# Fitting a nanobody to helices and a strand edge

How can one binder satisfy aromatic rings, charged lysines and an exposed strand edge at once? Rings invite nonpolar company, lysines attract acidic groups, and backbone atoms need well-aimed hydrogen bonds. All occur at this site on a cobalamin adenosyltransferase-like domain-containing protein from Thermoproteaceae.

The target sequence: MPVVSKPCIYAGTCPGDLGDTEVLWFGRQLCVSKASGIIKVFGALETALSYINAAAVLCRRQRKCLMRAYWSLFYLGFYLSTGAEKYYTKSVSMLQKAVRCVYPMLSDTPLGWLICLDRCCATINNARVWVRWVERRLAAVEEGREAIFVLNHLGSLLFELMRTRHHAVKTASGYTVVKPQKAHPPPVWLNEENTTASPS

The starting nanobody: DVQLVESGGGLVQPGGSLRLSCAASESIAGVIAMAWYRQGPGEQRELVAVILIDGDTSYADSVKGRFTISRDNAKNMVYLLMSNLRPEDTAVYYCNRIQGGPWGQGTQVTVSS

Co-folded model of the target and the binder:
């Protein structure tokens, strides 16, 4: 969908109380609807940054990697605001540093639907979901689609960080519980939908 | 809100130079990105130059190599050194942070042949 903008009429500002707001988009200071695709991109981006930050506070062992992901996304926001290629380059550089940070933490766990079993894992998952929202919102606007590369990789990286925490994986044969180092039996509440076992 | 007072504009001939100043009413030492913008007659305000807290800079293509942004956090000042000015640089110049709040009055730069 194309982004519609219009000049602010009086005093060079947008009346926020009427549903419009100012935003910098690829170097242009626009007056747009608060419901516009541009505002939705920045809204999702700010939310994703907030959750990555929350994860970094909560997840001490993953903090370094999470903060690299944070700065990658932060500089991506500066790229979308300014159109300046060097901010895209800074974003990619930080993404690469985040990927290198994650590699030593990777574990060999079963593939399948992942359910987080600790608060750190769940908080990283919140961040991942909002990074995917930024990606979806960005795909709906005409400019900045190259940023999808960074967002896609950040989503994958955050998923890999979840797998370094306590979680369960649903497979065809049921749930396998993973703490990094060894598998564990699944909690009883995860089995309620898969068996005839009595309620807990 | 931070108040921003731009100064240093004026009338200059093509090829001339000007140095713009921006005084902030509160500390800018923690502001990650400060910027200069400009608005020509009947046009949208557009980004001209950005300077980050670490001193890194970026410029609009139309001014690369001619303009230099700098900041002095201790004095709460941001500067724009403009060289080799062209008639198309005629505009009101404003400073603000990226995605910032209220605008100052700006300072008029007029490049007349």
């Amino acid at each position: 969908m194309p982004v519609v903008s219009k000049p602010c009429i009086y005093a060079g500002t947008c009346p926020g109380d009427l549903g419009d707001t100012e935003v910098l988009w690829f170097g242009r200071q626009l007056c747009v609807s608060k419901a516009s695709g541009i505002i939705k991109v920045f809204g999702a981006l700010e939310t994703a940054l907030s959750y990555i930050n929350a994860a970094a506070v909560l997840c001490r062992r993953q903090r370094k990697c999470l903060m690299r992901a944070y700065w990658s996304l932060f500089y991506l926001g500066f790229y979308l605001s300014t159109g300046a290629e060097k901010y895209y380059t800074k974003s990619v550089s930080m993404l690469q540093k985040a990927v290198r940070c994650v590699y030593p933490m990777l574990s060999d766990t079963p593939l399948g639907w992942l359910i987080c079993l600790d608060r750190c894992c769940a908080t990283i998952n919140n961040a991942r979901v909002w990074v995917r929202w930024v990606e979806r919102r960005l795909a709906a606007v005409e400019e900045g689609r190259e940023a999808i590369f960074v967002l896609n990789h950040l989503g994958s990286l955050l998923f890999e960080l979840m797998r370094t925490r306590h979680h369960a994986v649903k497979t065809a044969s049921g749930y396998t519980v993973v703490k990094p180092q060894k598998a564990h039996p699944p909690p009883v509440w995860l089995n309620e939908e898969n068996t005839t076992a009595s309620p807990s | 809100d931070v108040q921003l007072v731009e100064s240093g504009g004026g009338l200059v001939q093509p090829g001339g130079s000007l140095r713009l100043s921006c005084a902030a009413s509160e500390s800018i030492a923690g502001v990650i990105a400060m910027a200069w913008y400009r608005q020509g007659p009947g046009e949208q305000r557009e980004l001209v130059a950005v300077i980050l807290i670490d001193g890194d800079t970026s410029y609009a293509d139309s001014v690369k190599g001619r303009f230099t942004i700098s900041r002095d956090n201790a004095k709460n000042m941001v500067y724009l050194l403009m060289s080799n000015l062209r008639p198309e640089d005629t505009a009101v110049y404003y400073c603000n942070r990226i995605q910032g709040g209220p605008w100052g009055q700006g300072t008029q730069v007029t490049v007349s042949s």

Every structure here, and every gain or loss, is a computational estimate rather than a measurement. Residues are numbered sequentially along each chain, not by an antibody scheme. Each step makes one substitution in the running best, initially the starting nanobody.

## CDR1 and CDR2 against the helices

Where does A33V land relative to the running best? Far below it, in the prediction. The binder's Ala33, in CDR1, rests against the target's Phe78, whereas the valine variant cannot be placed reliably. There may be no room for two more methyl groups, and alanine stays.

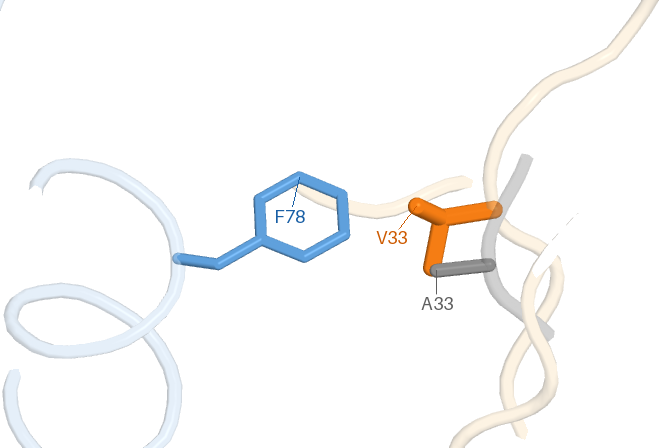
A33V beside the target's Phe78, with the old side chain gray, the new one orange and target residues blue. In every panel, a dashed line is a polar contact in that particular model; the text goes by what most predictions agree on, which may be fewer bonds.

Is S58D an improvement or a regression? A large predicted regression. Ser58 in CDR2 lies against the target's Lys86, so an acid might seem a natural partner, yet no dependable pose emerges. A nearby opposite charge is apparently not enough, and serine is kept.

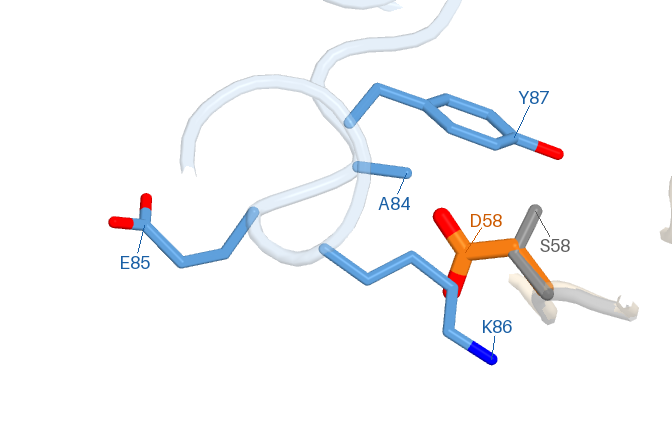
S58D laid onto the earlier pose, with the target's Ala84, Glu85, Lys86 and Tyr87.

How does the I53T variant bind compared with the running best? More tightly, by prediction, so it becomes the running best. Neither isoleucine nor the smaller, more polar threonine at this CDR2 position keeps a steady hold on the target, and the contacts leave the gain unexplained.

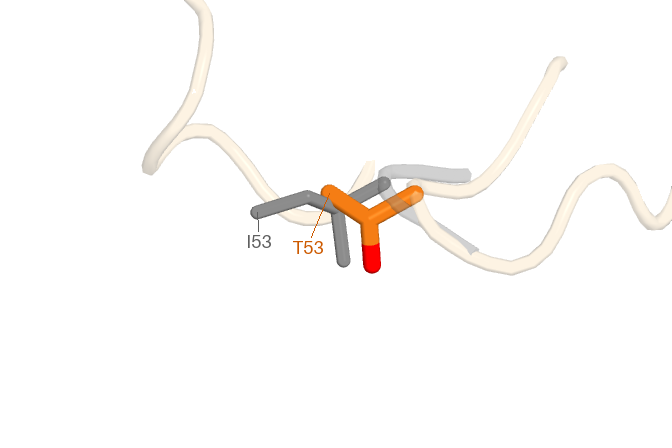
I53T, with no target residue close enough to be drawn.

True or false: with V50G, the binder no longer binds as well? True, it is predicted to bind far less well. Val50 in CDR2 only grazes the target's Thr82 and Tyr87, but with glycine the complex becomes uncertain. Removing the side chain may leave a hollow or loosen the binder's backbone, so valine stays.

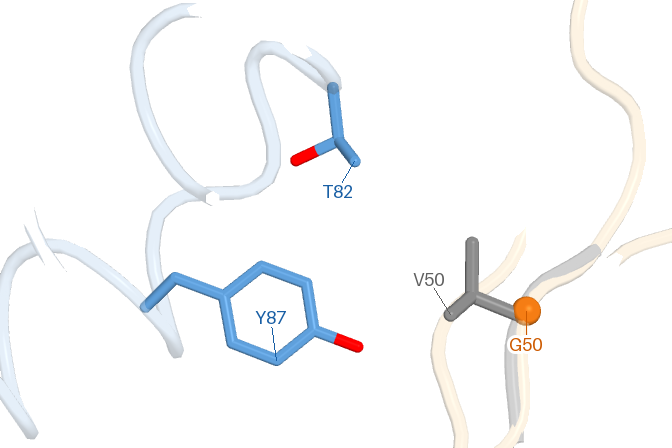
V50G laid onto the earlier pose, with the target's Thr82 and Tyr87.

Where does I32F land? Above the running best in predicted binding, and it is carried forward. Ile32 in CDR1 touches the target's Trp71, Phe74 and Phe78; phenylalanine trades Trp71 for Tyr75. A broad ring plausibly suits this aromatic patch. The binder's Ser58 also gains packing and a hydrogen bond with the target's Tyr87, which may contribute.

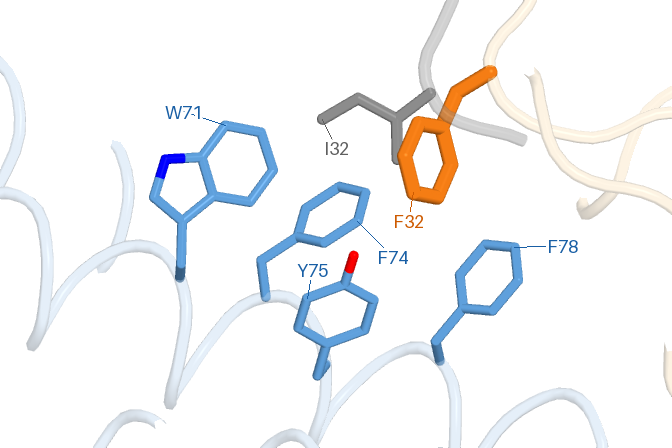
I32F among the target's Trp71, Phe74, Tyr75 and Phe78.

## CDR3 and the aromatic patch

Is Q99S an improvement or a regression? A large regression, as computed. Gln99 in CDR3 leans on the target's Leu24 and hydrogen-bonds to both its backbone and Ser81, linking strand to helix. Serine, polar but probably too short, keeps no lasting contact, so glutamine remains.

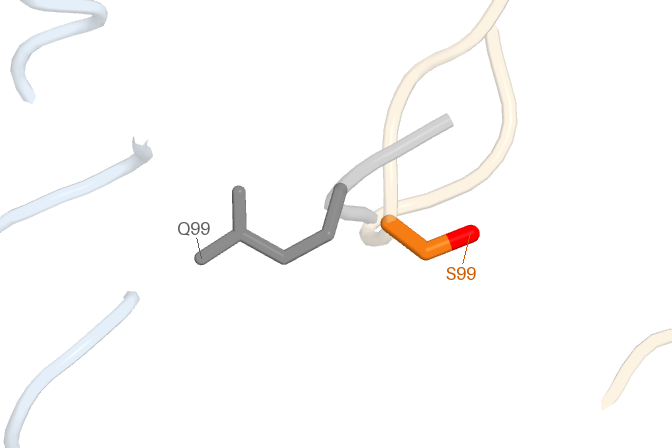
Q99S, with the old binder laid onto the new pose and no target residue close enough to be drawn.

How does L52Q compare with the running best? Its predicted binding is far weaker. Leu52 in CDR2 sits against the target's Phe78, while the glutamine variant has no trustworthy placement. An amide is probably costly to bury against a ring that cannot replace its water partners. Leucine stays.

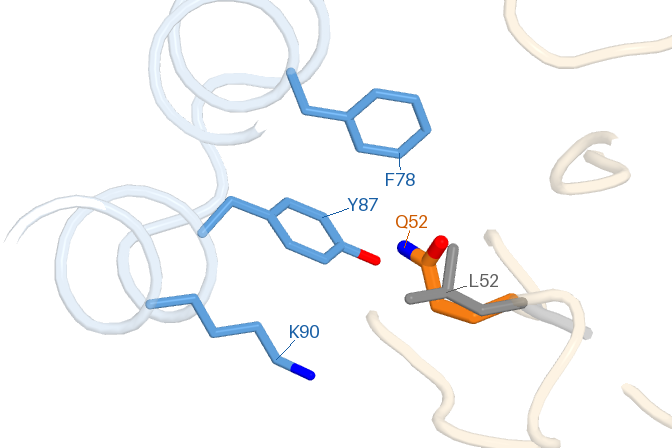
L52Q laid onto the earlier pose, with the target's Phe78, Tyr87 and Lys90.

True or false: with I98T, the binder no longer binds as well? True, by a wide predicted margin, and it is dropped. Ile98 in CDR3 spans the target's Leu24 and Phe78; threonine reaches only Phe78. The binder's Val50 picks up Phe78, but its Leu47 and Gln99 lose Leu24, backbone hydrogen bond included. Isoleucine seems to brace its neighbours against the strand.

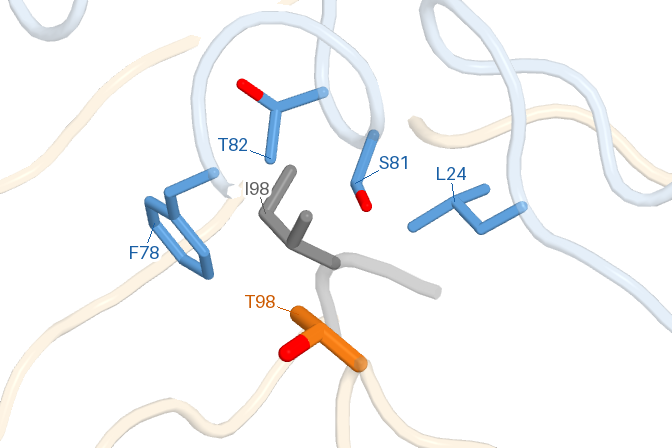
I98T with the target's Leu24, Phe78, Ser81 and Thr82.

Where does F32R land? Below the running best, in the model. Arginine still meets the target's Phe74 and Phe78, and exchanges Tyr75 for Trp71. Although its charged tip can stack on rings, it presumably suits this nonpolar patch less well than phenylalanine, which is retained.

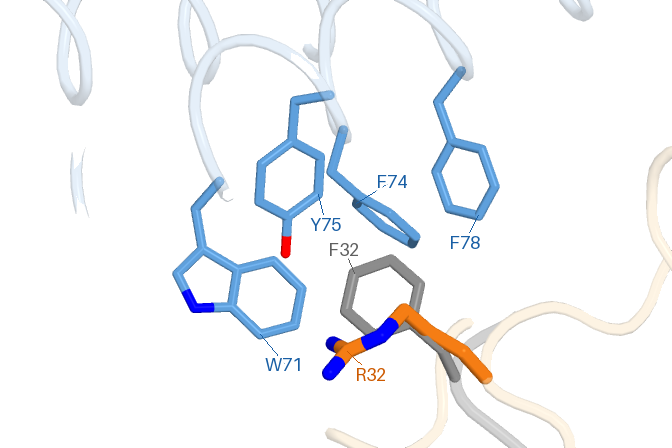
F32R among the target's Trp71, Phe74, Tyr75 and Phe78.

## Around Tyr87 and Phe78

Is S58D an improvement or a regression now that the binder carries Phe32 and Thr53? Again a large predicted regression. Serine here touches the target's Lys86 and Tyr87 and hydrogen-bonds to the tyrosine. Aspartate loses Tyr87 and lies against Lys86 without forming a salt bridge, so its bulk and charge seem to go unrewarded. Serine stays.

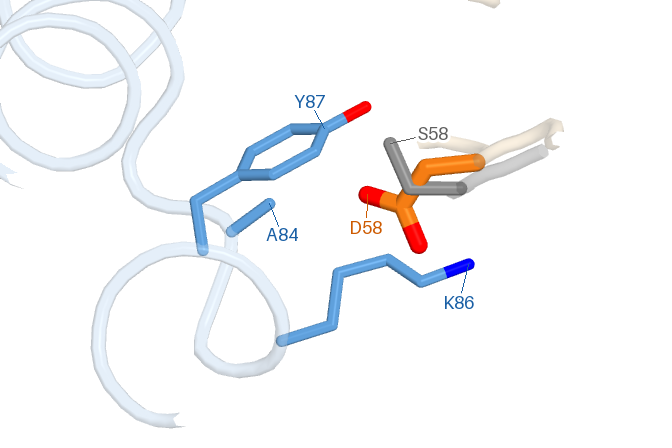
S58D with the target's Ala84, Lys86 and Tyr87.

How does F32V bind compared with the running best? More weakly, by prediction, so it is set aside. Valine keeps the target's Phe74 and Phe78 but misses Tyr75, and the binder's Ser58 loses its hydrogen bond to the target's Tyr87. Being nonpolar appears insufficient here without size.

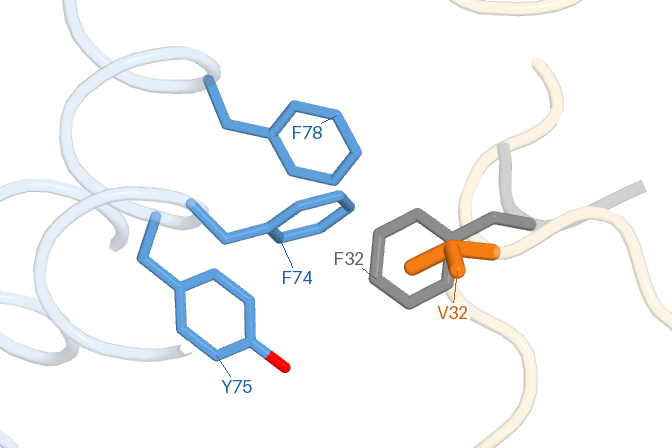
F32V with the target's Phe74, Tyr75 and Phe78.

True or false: with I98N, the binder no longer binds as well? True, it is expected to bind far less well. Asparagine puts an amide where isoleucine joins the target's Leu24 and Phe78, and no convincing pose results. As with threonine, the lost nonpolar surface is a likely cause, and isoleucine stays.

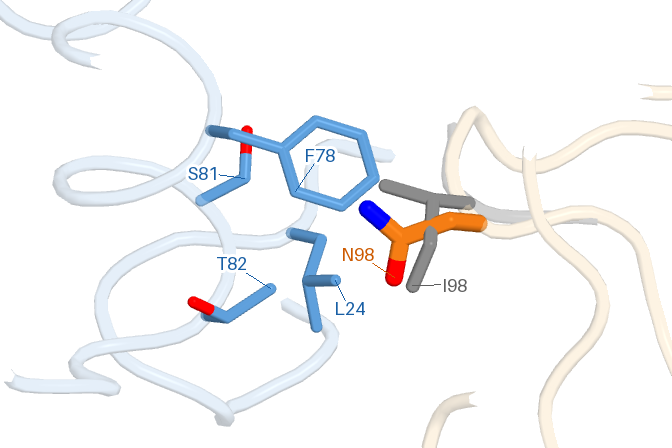
I98N laid onto the earlier pose, with the target's Leu24, Phe78, Ser81 and Thr82.

Where does V50L land? Above the running best, as predicted, and it takes over. Valine only brushes the target's Phe78, Thr82 and Tyr87, while leucine settles against them all, apparently filling spare room. The binder shifts, and its Asp56 gains a hydrogen bond to Tyr87 as its Ser58 loses both bond and packing there.

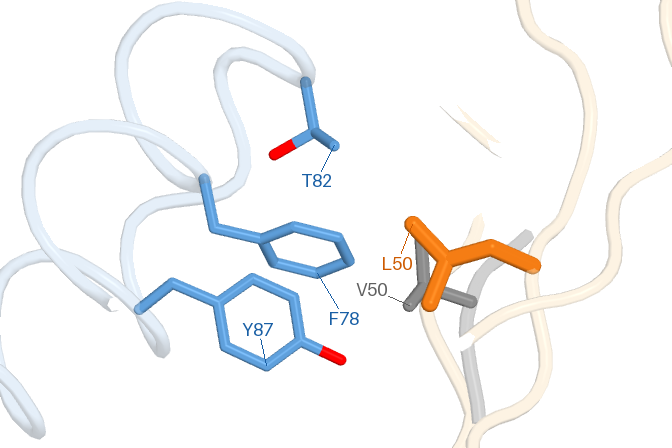
V50L with the target's Phe78, Thr82 and Tyr87.

## The strand side and the lysine rim

With Leu50 in place, is Q99S an improvement or a regression? A predicted regression, so glutamine stays. Serine again gives up the packing and hydrogen bonds with the target's Leu24 and Ser81. The pose moves, and the binder's framework Tyr37 also loses Leu24, suggesting that glutamine's reach helps seat this whole side.

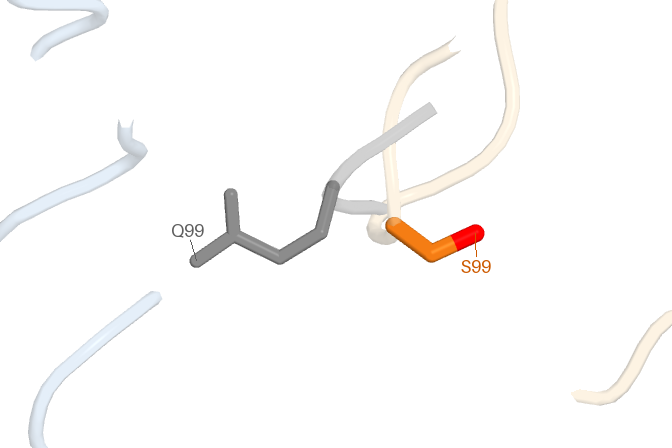
Q99S, with the old binder laid onto the new pose and no target residue near enough to show.

How does I98L compare with the running best? It is computed to bind far more weakly and is discarded. Leucine touches the same target residues as isoleucine now does, Leu24, Phe78 and Thr82, but the pose shifts and the binder's Leu50 loses Phe78. Since the two are isomers, the position of the branch probably matters.

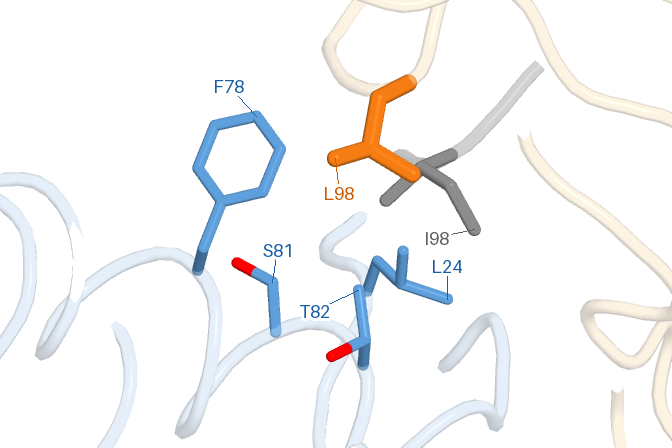
I98L with the target's Leu24, Phe78, Ser81 and Thr82.

True or false: with S58V, the binder no longer binds as well? True, and the predicted loss is large. Serine now only skims the target's Ala84, Lys86 and Tyr87. Valine presses against them, but the binder moves and its Leu47 loses the target's Leu24. Like aspartate, valine may be too bulky here, so serine remains.

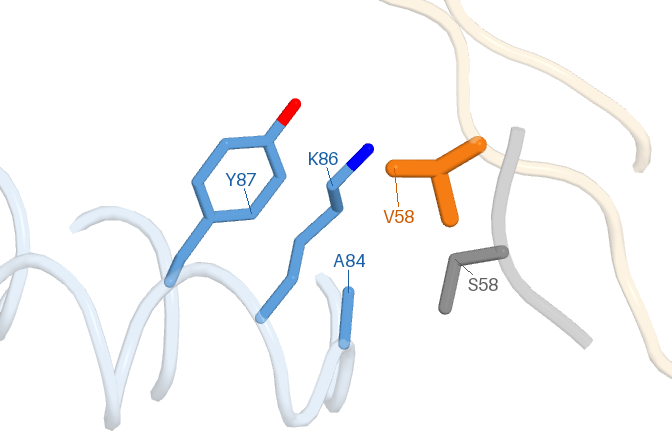
S58V with the target's Ala84, Lys86 and Tyr87.

Where does D56N land? Far below the running best, in the prediction. Asp56 in CDR2 forms salt bridges with the target's Lys86 and Lys90 and hydrogen-bonds to Tyr87. Asparagine has nearly the same shape but no charge, and its placement is unreliable. The charge is probably what counts, and aspartate is kept.

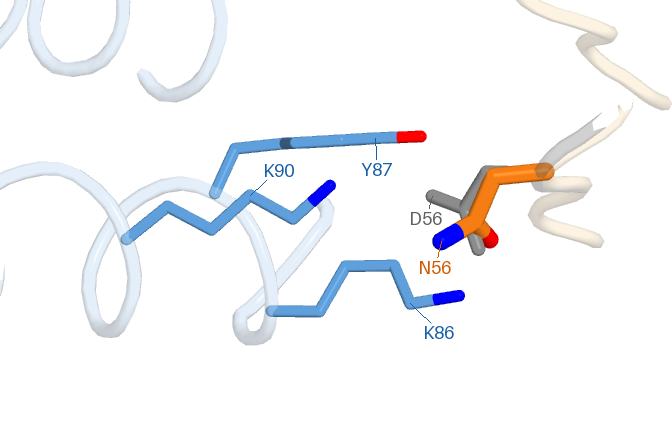
D56N laid onto the earlier pose, with the target's Lys86, Tyr87 and Lys90.

## What this target wants

The best design overall carries I32F/V50L/I53T. It is predicted to bind far better than the start, with a confidently modelled interface.

Its sequence: DVQLVESGGGLVQPGGSLRLSCAASESIAGVFAMAWYRQGPGEQRELVALILTDGDTSYADSVKGRFTISRDNAKNMVYLLMSNLRPEDTAVYYCNRIQGGPWGQGTQVTVSS

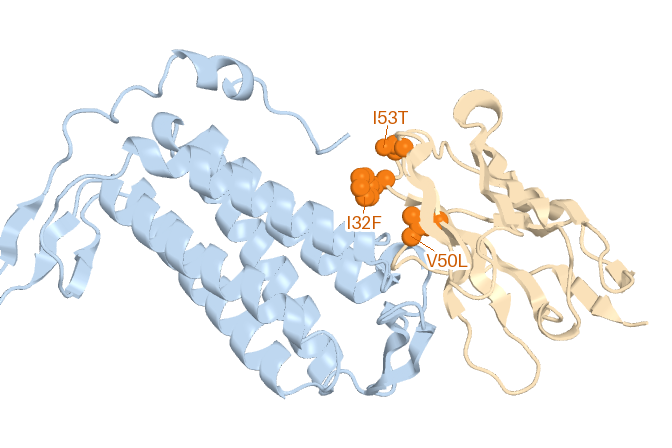
The final complex, with the target pale blue, the binder pale orange and the side chains that differ from the start as orange spheres.

The predictions favor a closely fitted nonpolar cluster around the target's Phe78: an aromatic ring at binder position 32, a small alanine at 33, leucines at 50 and 52, and specifically isoleucine at 98, which also reaches the target's Leu24.

At the edges they favor well-placed polar groups. The binder's Gln99 has the length to link the target's Leu24 backbone and Ser81, Asp56 answers the target's lysines, and position 58 does best as a small serine. Threonine is preferred at 53, for no visible reason. The framework's Arg45 and Leu47 make backbone hydrogen bonds with the target's Gln29 and Gly27, although no step tests them.

The predictions argue against adding polarity to the cluster, shrinking the binder's positions 32, 50 or 99, enlarging 33 or 58, and neutralising 56. Extra bulk appears to help where it fills spare room, and to hurt where it pushes the binder off its other contacts.